# Mutating an antibody Fv against D-alanine--poly(phosphoribitol) ligase subunit 2

The target is D-alanine--poly(phosphoribitol) ligase subunit 2 from Acidobacteriota.

Target sequence: MDKRAKITEIIERVSRKKAPGSDESLFDSGLLDSFALPDMVSELEAAFGVKIPDSDLNPRKFDTIERIETYLESLQ

Starting Fv, numbered sequentially along each chain: VH: QVQLVQSGAEVKKPGASVKVSCKAFGYTSTEGFMHWVRQAPGQGLEWVGWIRLHSGITRYAQKFQGRVTMTRDTSISTAYMELSRLRSDDTAVYYCARSSNPRIDAMDSWGQGTMVTVSS VL: DIQMTQSPSSVSASVGDRVTIACQASQYVENYLNWYQQRPGKAPQLLIYKASNLHSGVPSRFSGSGSGTDFTLTINSLQPEDFATYYCQQSFYLPYTFGGGTKLEIK

Predicted structure:
Amino acid sequence: MDKRAKITEIIERVSRKKAPGSDESLFDSGLLDSFALPDMVSELEAAFGVKIPDSDLNPRKFDTIERIETYLESLQ
Amino acid sequence: QVQLVQSGAEVKKPGASVKVSCKAFGYTSTEGFMHWVRQAPGQGLEWVGWIRLHSGITRYAQKFQGRVTMTRDTSISTAYMELSRLRSDDTAVYYCARSSNPRIDAMDSWGQGTMVTVSS
Amino acid sequence: DIQMTQSPSSVSASVGDRVTIACQASQYVENYLNWYQQRPGKAPQLLIYKASNLHSGVPSRFSGSGSGTDFTLTINSLQPEDFATYYCQQSFYLPYTFGGGTKLEIK
């Protein structure tokens, strides 16, 4: 499963909604809220075998599927 | 609407541990976070950390990392904070505080506080 | 860690006065800035969330403004119950941090 497919699956599971386009906002749109962010990050860590530092744990880093994918690539 | 009731005051010696409980009344949701905030006598507020009530995920302020453990038991609507290797400068009132509404995203309910005194 | 600087540290005022309290963050926190009131011997209570939104049950004489790094709490027409300590708190970066507090005393 490619990275975008994994990210999309996680977003749909955490939000219980269909994921938007890859450049559409997850947080400004209201699809995800600040309560969902730690849950999504935990699932991303498990799925990609990475550790996401607390200093990056904010909605700006994770606001679109494209940003999440780029960020995860930067950790690998 | 949510009321948070904390366990009673504790007197401890340096090197001991303390576990403070915080029971929620008037709700059944596991949404949001329980925060712990402390206030040394005559001082301001200091954030210790939070626990995500739904998942149990925790985040702690670095100065407490390795000494603090936050847990919850959703079956009895109770959160806990345990602080180990106590020192005299851990003497403070410890508050639990809940953020339960993502639209607010702030500590909108507070417990009455638990005084923890660490003295030899 | 984000340092939150409140000014003044204390203020004396009379019932009916207008008081303004400032809070400055050491980095941009957008509008993730909350205000709490703490009466003597009591737990803090939420007043304002996301810089400018009044929490349920908070009287309209309280208002908040600002974004980024500079924030203000304004209390119009002070009432006896408003004499308390006020804290700002940012929730954009971990760890969450509070300002040092502003004690509002009766003149």

All structures and binding outcomes here are computed predictions, and none has been measured.

## VH Gly32 to Val and VH Ser99 to Val

Where does this mutant land relative to the starting design?

Result: Far below it in predicted binding. Gly32 in CDR-H1 and Ser99 in CDR-H3 both graze target Phe35, and with valines there, no reliable complex emerges. Branched side chains may crowd the space around that ring, though the two effects cannot be separated.

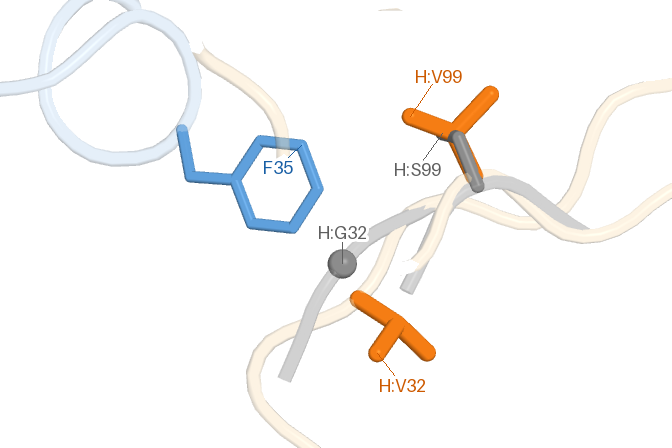
VH Gly32 to Val and Ser99 to Val near target Phe35, overlaid on the earlier pose, with old side chains gray, new ones orange and target residues blue. Each close-up shows one of several predicted models, with close polar atoms joined by dashes; the text follows the consensus of the predictions, so the two can differ.

## VH His54 to Arg and VH Arg59 to Ala

Is the Fv predicted to bind better with these CDR-H2 mutations?

Result: No, far worse. VH His54 has no stable target contact, but VH Arg59 forms a salt bridge with target Asp54, which alanine cannot do. That loss may explain the mutant's uncertain placement, although the new arginine could also contribute.

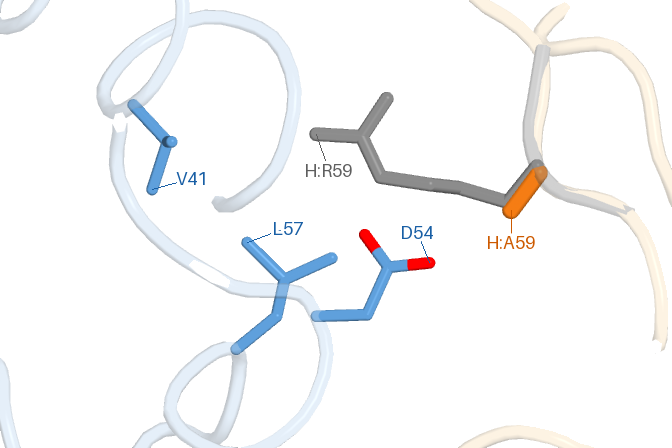
VH Arg59 to Ala, overlaid on the earlier pose, with target Val41, Asp54 and Leu57.

## VH Ile57 to Asp and VH Ser100 to Arg

Do these mutations improve predicted binding?

Result: No, they make it much worse. Ile57 in CDR-H2 lightly touches target Pro38, Asp39 and Ser42, while Ser100 in CDR-H3 brushes target Phe35. The mutant has no dependable docking geometry. Its aspartate may repel target Asp39, or its arginine may be too large.

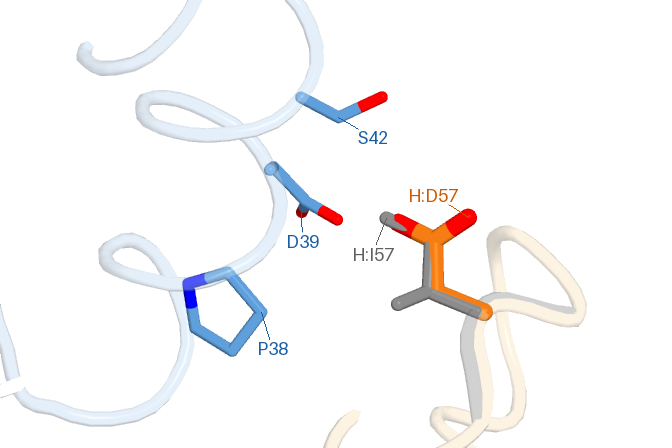
VH Ile57 to Asp, overlaid on the earlier pose, with target Pro38, Asp39 and Ser42.

## VH Phe33 to Ile and VL Glu30 to Tyr

Is this mutant expected to be a weaker binder?

Result: No, predicted binding is about the same. In CDR-H1, Phe33 rests against target Phe35 and Pro38, whereas isoleucine keeps only the Phe35 contact. In CDR-L1, Tyr30 packs against and hydrogen bonds to target Arg60, which glutamate only skimmed. Elsewhere, VH Ile57 settles against target Pro38 and VH Arg59 gains a salt bridge to target Glu45. Gains and losses may cancel, and neither mutation is kept.

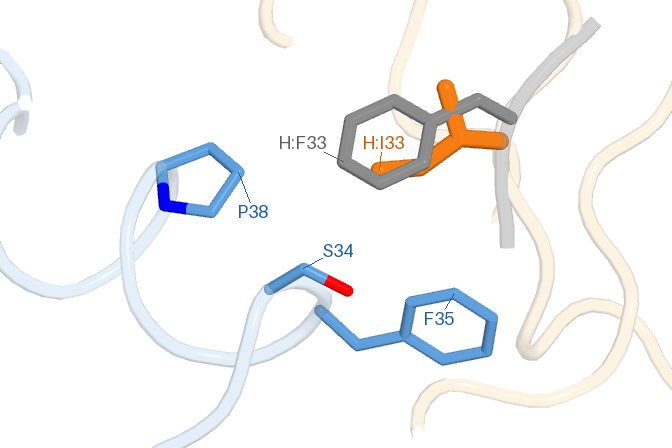
VH Phe33 to Ile with target Ser34, Phe35 and Pro38.

## VH Glu31 to Arg and VH Asn101 to Asp

Where does this mutant land relative to the best design so far, still the starting Fv?

Result: Below it in predicted binding. Glu31 in CDR-H1 and Asn101 in CDR-H3 lie at the edge of target Phe35, and the mutant cannot be placed with confidence. The new aspartate might be unwelcome near target Asp33, but the light original contacts do not settle the cause.

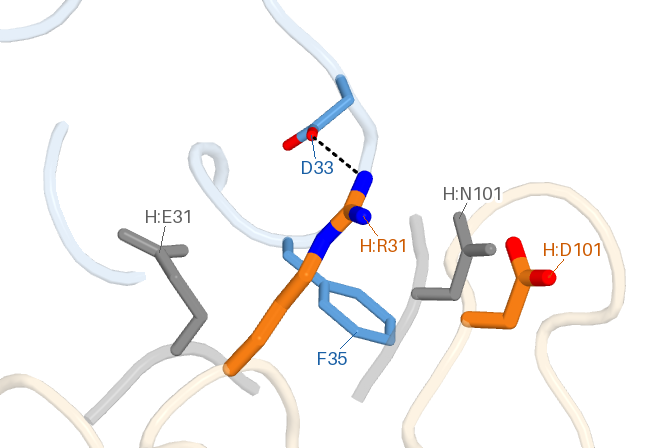
VH Glu31 to Arg and Asn101 to Asp with target Asp33 and Phe35.

## VH Gly32 to Val and VH His54 to Tyr

Does the modelled Fv bind better with this pair?

Result: No, far worse. No convincing complex forms. VH His54 has no lasting contact to lose, and valine again replaces the glycine beside target Phe35. Crowding at VH position 32 is a plausible cause, though the tyrosine is not ruled out.

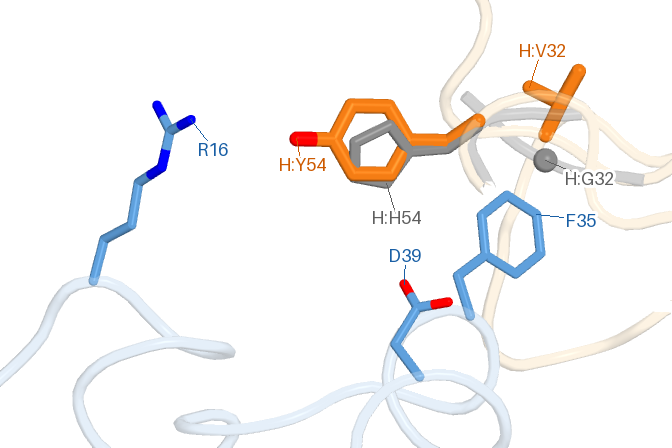
VH His54 to Tyr and Gly32 to Val, overlaid on the earlier pose, with target Arg16, Phe35 and Asp39.

## VH Arg52 to Trp

Does tryptophan at this CDR-H2 position improve predicted binding?

Result: No, it makes it much worse. VH Arg52 lies against target Phe35, hydrogen bonds to its backbone and forms a salt bridge with target Asp39. Tryptophan offers a packing surface but lacks arginine's charge and flexible reach, which probably explains why the binding mode becomes uncertain.

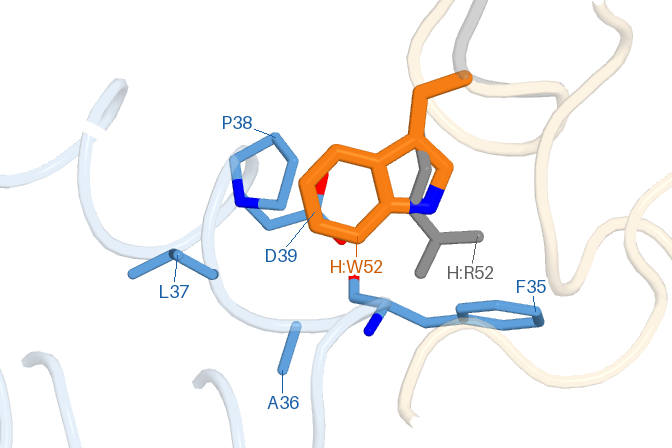
VH Arg52 to Trp, overlaid on the earlier pose, with target Phe35 through Asp39.

## VH Asn101 to Tyr

Does this CDR-H3 mutation make the Fv a weaker predicted binder?

Result: Yes, far weaker. VH Asn101 only grazes target Phe35, yet this mutation alone leaves no reliable complex. Asparagine may help shape the loop, a role that its target contacts would not reveal.

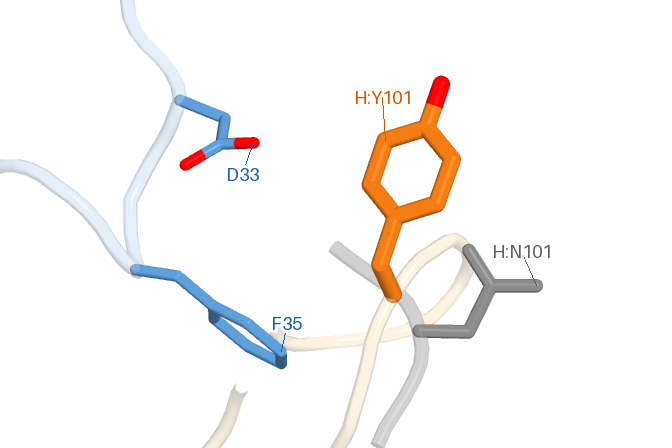
VH Asn101 to Tyr, overlaid on the earlier pose, with target Asp33 and Phe35.

## VH Gly32 to Tyr

Where does this mutant stand against the best design so far?

Result: Far below it in predicted binding. The glancing contact with target Phe35 gives way to an ill-defined complex. This time the glycine mutation is isolated. Together with both valine mutants, it suggests that CDR-H1 needs glycine's small size or backbone freedom here.

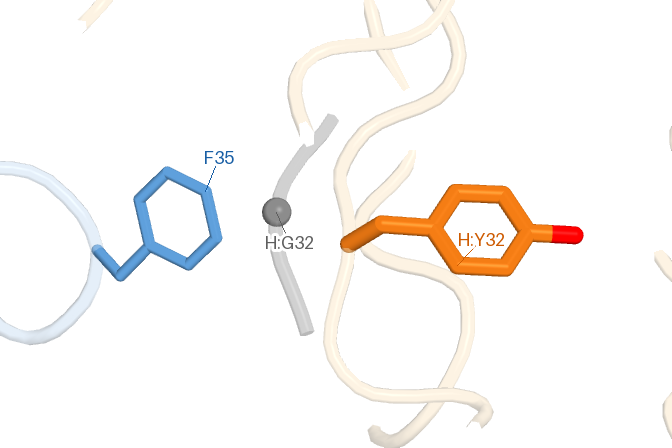
VH Gly32 to Tyr with target Phe35.

## VH Arg59 to Phe

Is the Fv expected to bind better with phenylalanine here?

Result: No, far worse. Phenylalanine cannot replace the salt bridge to target Asp54, and the mutant finds no clear placement. Like the earlier mutant carrying alanine here, it points to a need for positive charge at this CDR-H2 position.

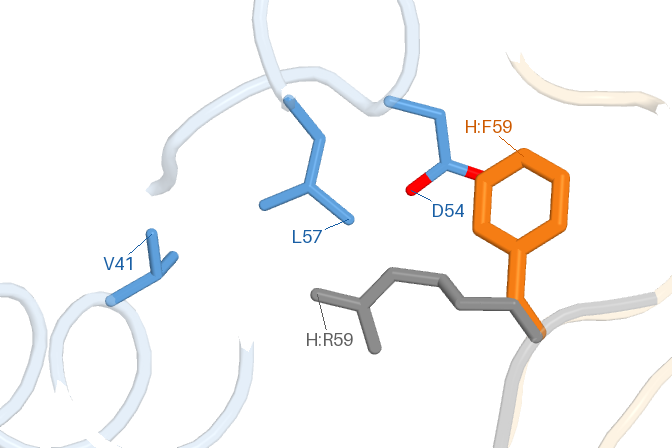
VH Arg59 to Phe, overlaid on the earlier pose, with target Val41, Asp54 and Leu57.

## VH Ser55 to Arg

Does arginine at this CDR-H2 position improve predicted binding?

Result: Yes. Serine hydrogen bonds to target Asp39. Arginine reaches both Asp39 and Glu43, a turn apart on a target helix, packing against them and forming salt bridges with each. VH Ile57 also gains packing with target Ser42. A long, positive side chain appears to suit this acidic patch, and the mutant becomes the best design so far, on which further mutations are made.

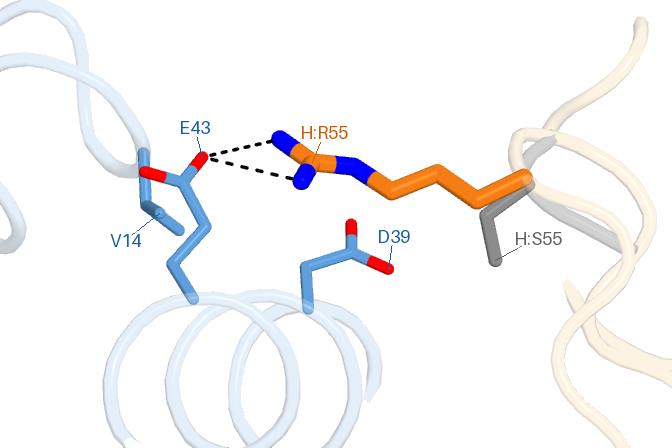
VH Ser55 to Arg with target Val14, Asp39 and Glu43.

## VH Glu31 to Arg and VH Ser100 to Asn

Do these mutations weaken predicted binding?

Result: Yes, greatly. VH Arg31 packs against target Phe35, which glutamate only brushed, and forms a salt bridge with target Asp33. VH Asn100 touches that ring as lightly as serine did, while VH Ile57 loses its packing with target Ser42. These contacts do not explain so large a drop, and a new salt bridge evidently guarantees nothing.

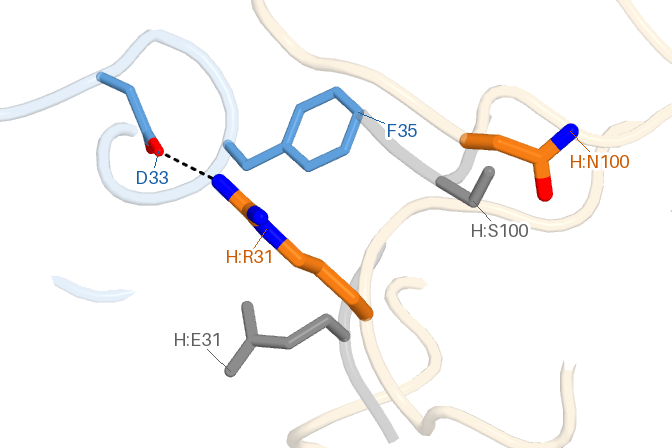
VH Glu31 to Arg and Ser100 to Asn with target Asp33 and Phe35.

## VH Glu31 to Arg and VH Asn101 to Ser

Where does this mutant land relative to the best design so far?

Result: Far below it in predicted binding. Both original residues skim target Phe35, and the mutant's contacts are too uncertain to read. Every mutant carrying VH Arg31 fares poorly, but each has a second mutation, and VH Asn101 is sensitive on its own.

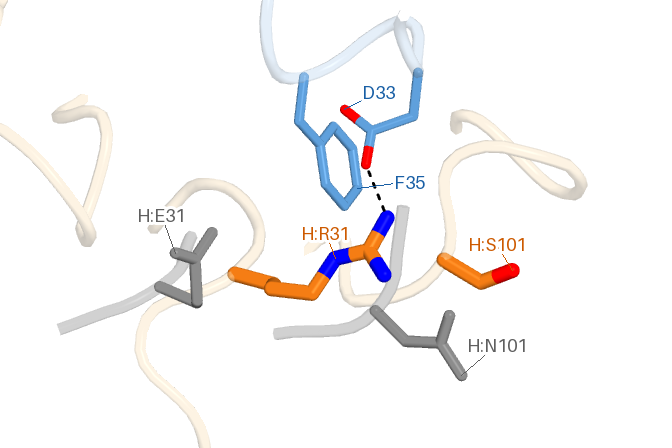
VH Glu31 to Arg and Asn101 to Ser with target Asp33 and Phe35.

## VH Arg52 to Phe and VH Asn101 to Met

Is binding predicted to be better with these hydrophobic side chains?

Result: No, far worse. Phenylalanine can supply neither arginine's hydrogen bond to the target Phe35 backbone nor its salt bridge to target Asp39. Methionine may disturb CDR-H3 beside target Phe35. Either could account for the lack of a trustworthy complex.

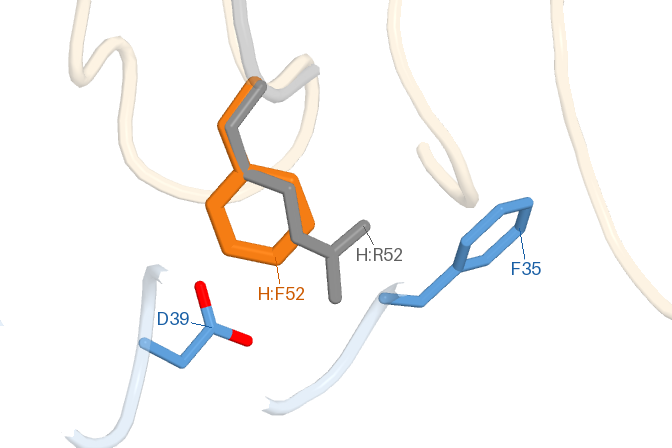
VH Arg52 to Phe, overlaid on the earlier pose, with target Phe35 and Asp39.

## VH Phe33 to Leu

Does leucine here improve predicted binding?

Result: No, it is roughly neutral. Like isoleucine, leucine keeps the packing with target Phe35 and gives up that with Pro38. VL Tyr32 meanwhile comes to rest against target Pro59. VH position 33 seems to accept hydrophobic side chains without a ring, but the mutation is not kept.

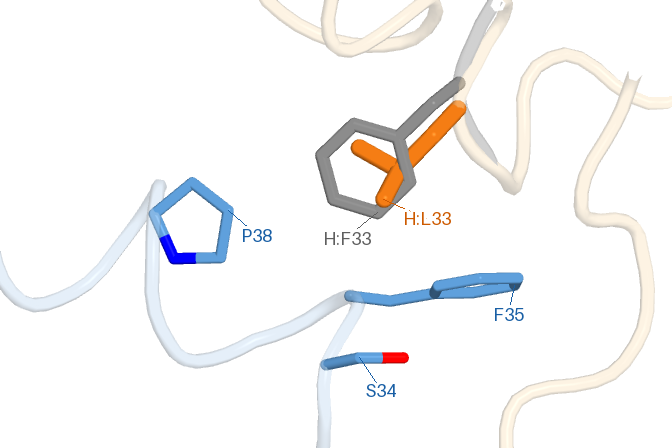
VH Phe33 to Leu with target Ser34, Phe35 and Pro38.

## VH Trp50 to Tyr and VL Tyr28 to Asn

Does this pair make the Fv a weaker predicted binder?

Result: No, a stronger one. Trp50 in CDR-H2 packs against target Pro38, which the smaller tyrosine only grazes. Tyr28 in CDR-L1 brushes target Arg60, while asparagine makes no stable contact. These reduced contacts do not explain the gain, and neither mutation can be credited alone. Both are kept.

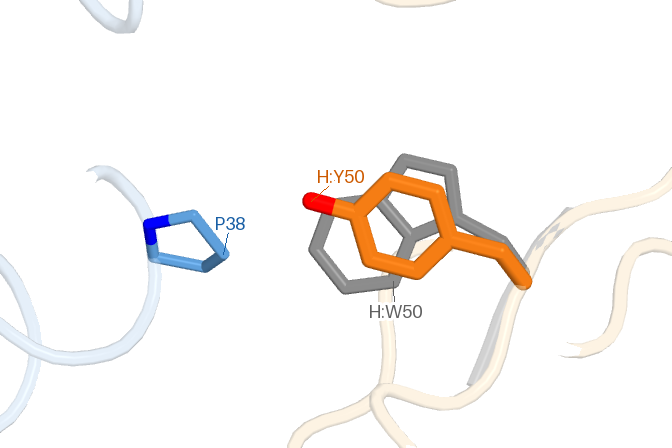
VH Trp50 to Tyr with target Pro38.

## What this target wants from a binder

The best design overall combines VH Ser55 to Arg, VH Trp50 to Tyr and VL Tyr28 to Asn. Its predicted binding is far better than that of the starting Fv, and its interface is modelled with moderate confidence.

Final sequence: VH: QVQLVQSGAEVKKPGASVKVSCKAFGYTSTEGFMHWVRQAPGQGLEWVGYIRLHRGITRYAQKFQGRVTMTRDTSISTAYMELSRLRSDDTAVYYCARSSNPRIDAMDSWGQGTMVTVSS VL: DIQMTQSPSSVSASVGDRVTIACQASQNVENYLNWYQQRPGKAPQLLIYKASNLHSGVPSRFSGSGSGTDFTLTINSLQPEDFATYYCQQSFYLPYTFGGGTKLEIK

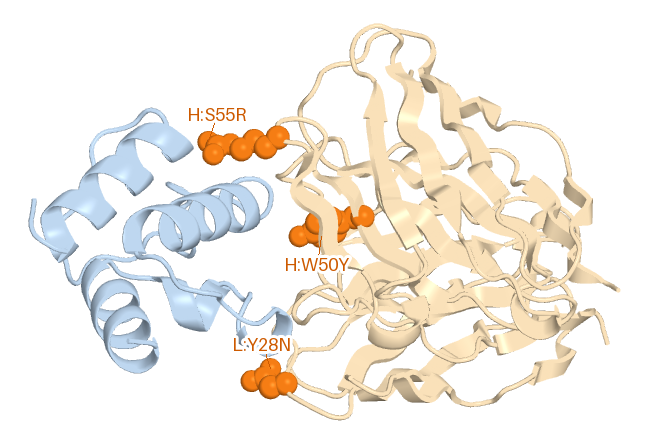
The final complex, with the target pale blue, the Fv pale orange and the mutated side chains as orange spheres.

The predictions favor long, positive side chains in CDR-H2 facing the target's acids: VH Arg52 at Asp39, VH Arg55 at Asp39 and Glu43, and VH Arg59 at Asp54. In the final model, VL Glu30 also pairs with target Arg60, and VH Asp105 hydrogen bonds to target Ser34.

They also favor hydrophobic cover for target Phe35, from phenylalanine or a leucine-like side chain at VH position 33. VH Ile57 lies against target Pro38 and Ser42. Further packing, untested by mutation, comes from VH Pro102 at target Asp33 and Phe35, VL Phe92 at target Asn58 through Arg60, and VL Leu94 at target Asp54 and Leu57.

The predictions disfavor exchanging VH Arg52 or Arg59 for hydrophobic residues, enlarging VH Gly32 and replacing VH Asn101. Paired mutations also urge caution at VH Glu31, Ile57, Ser99 and Ser100. Around target Phe35, a residue that makes little contact is not necessarily free to change.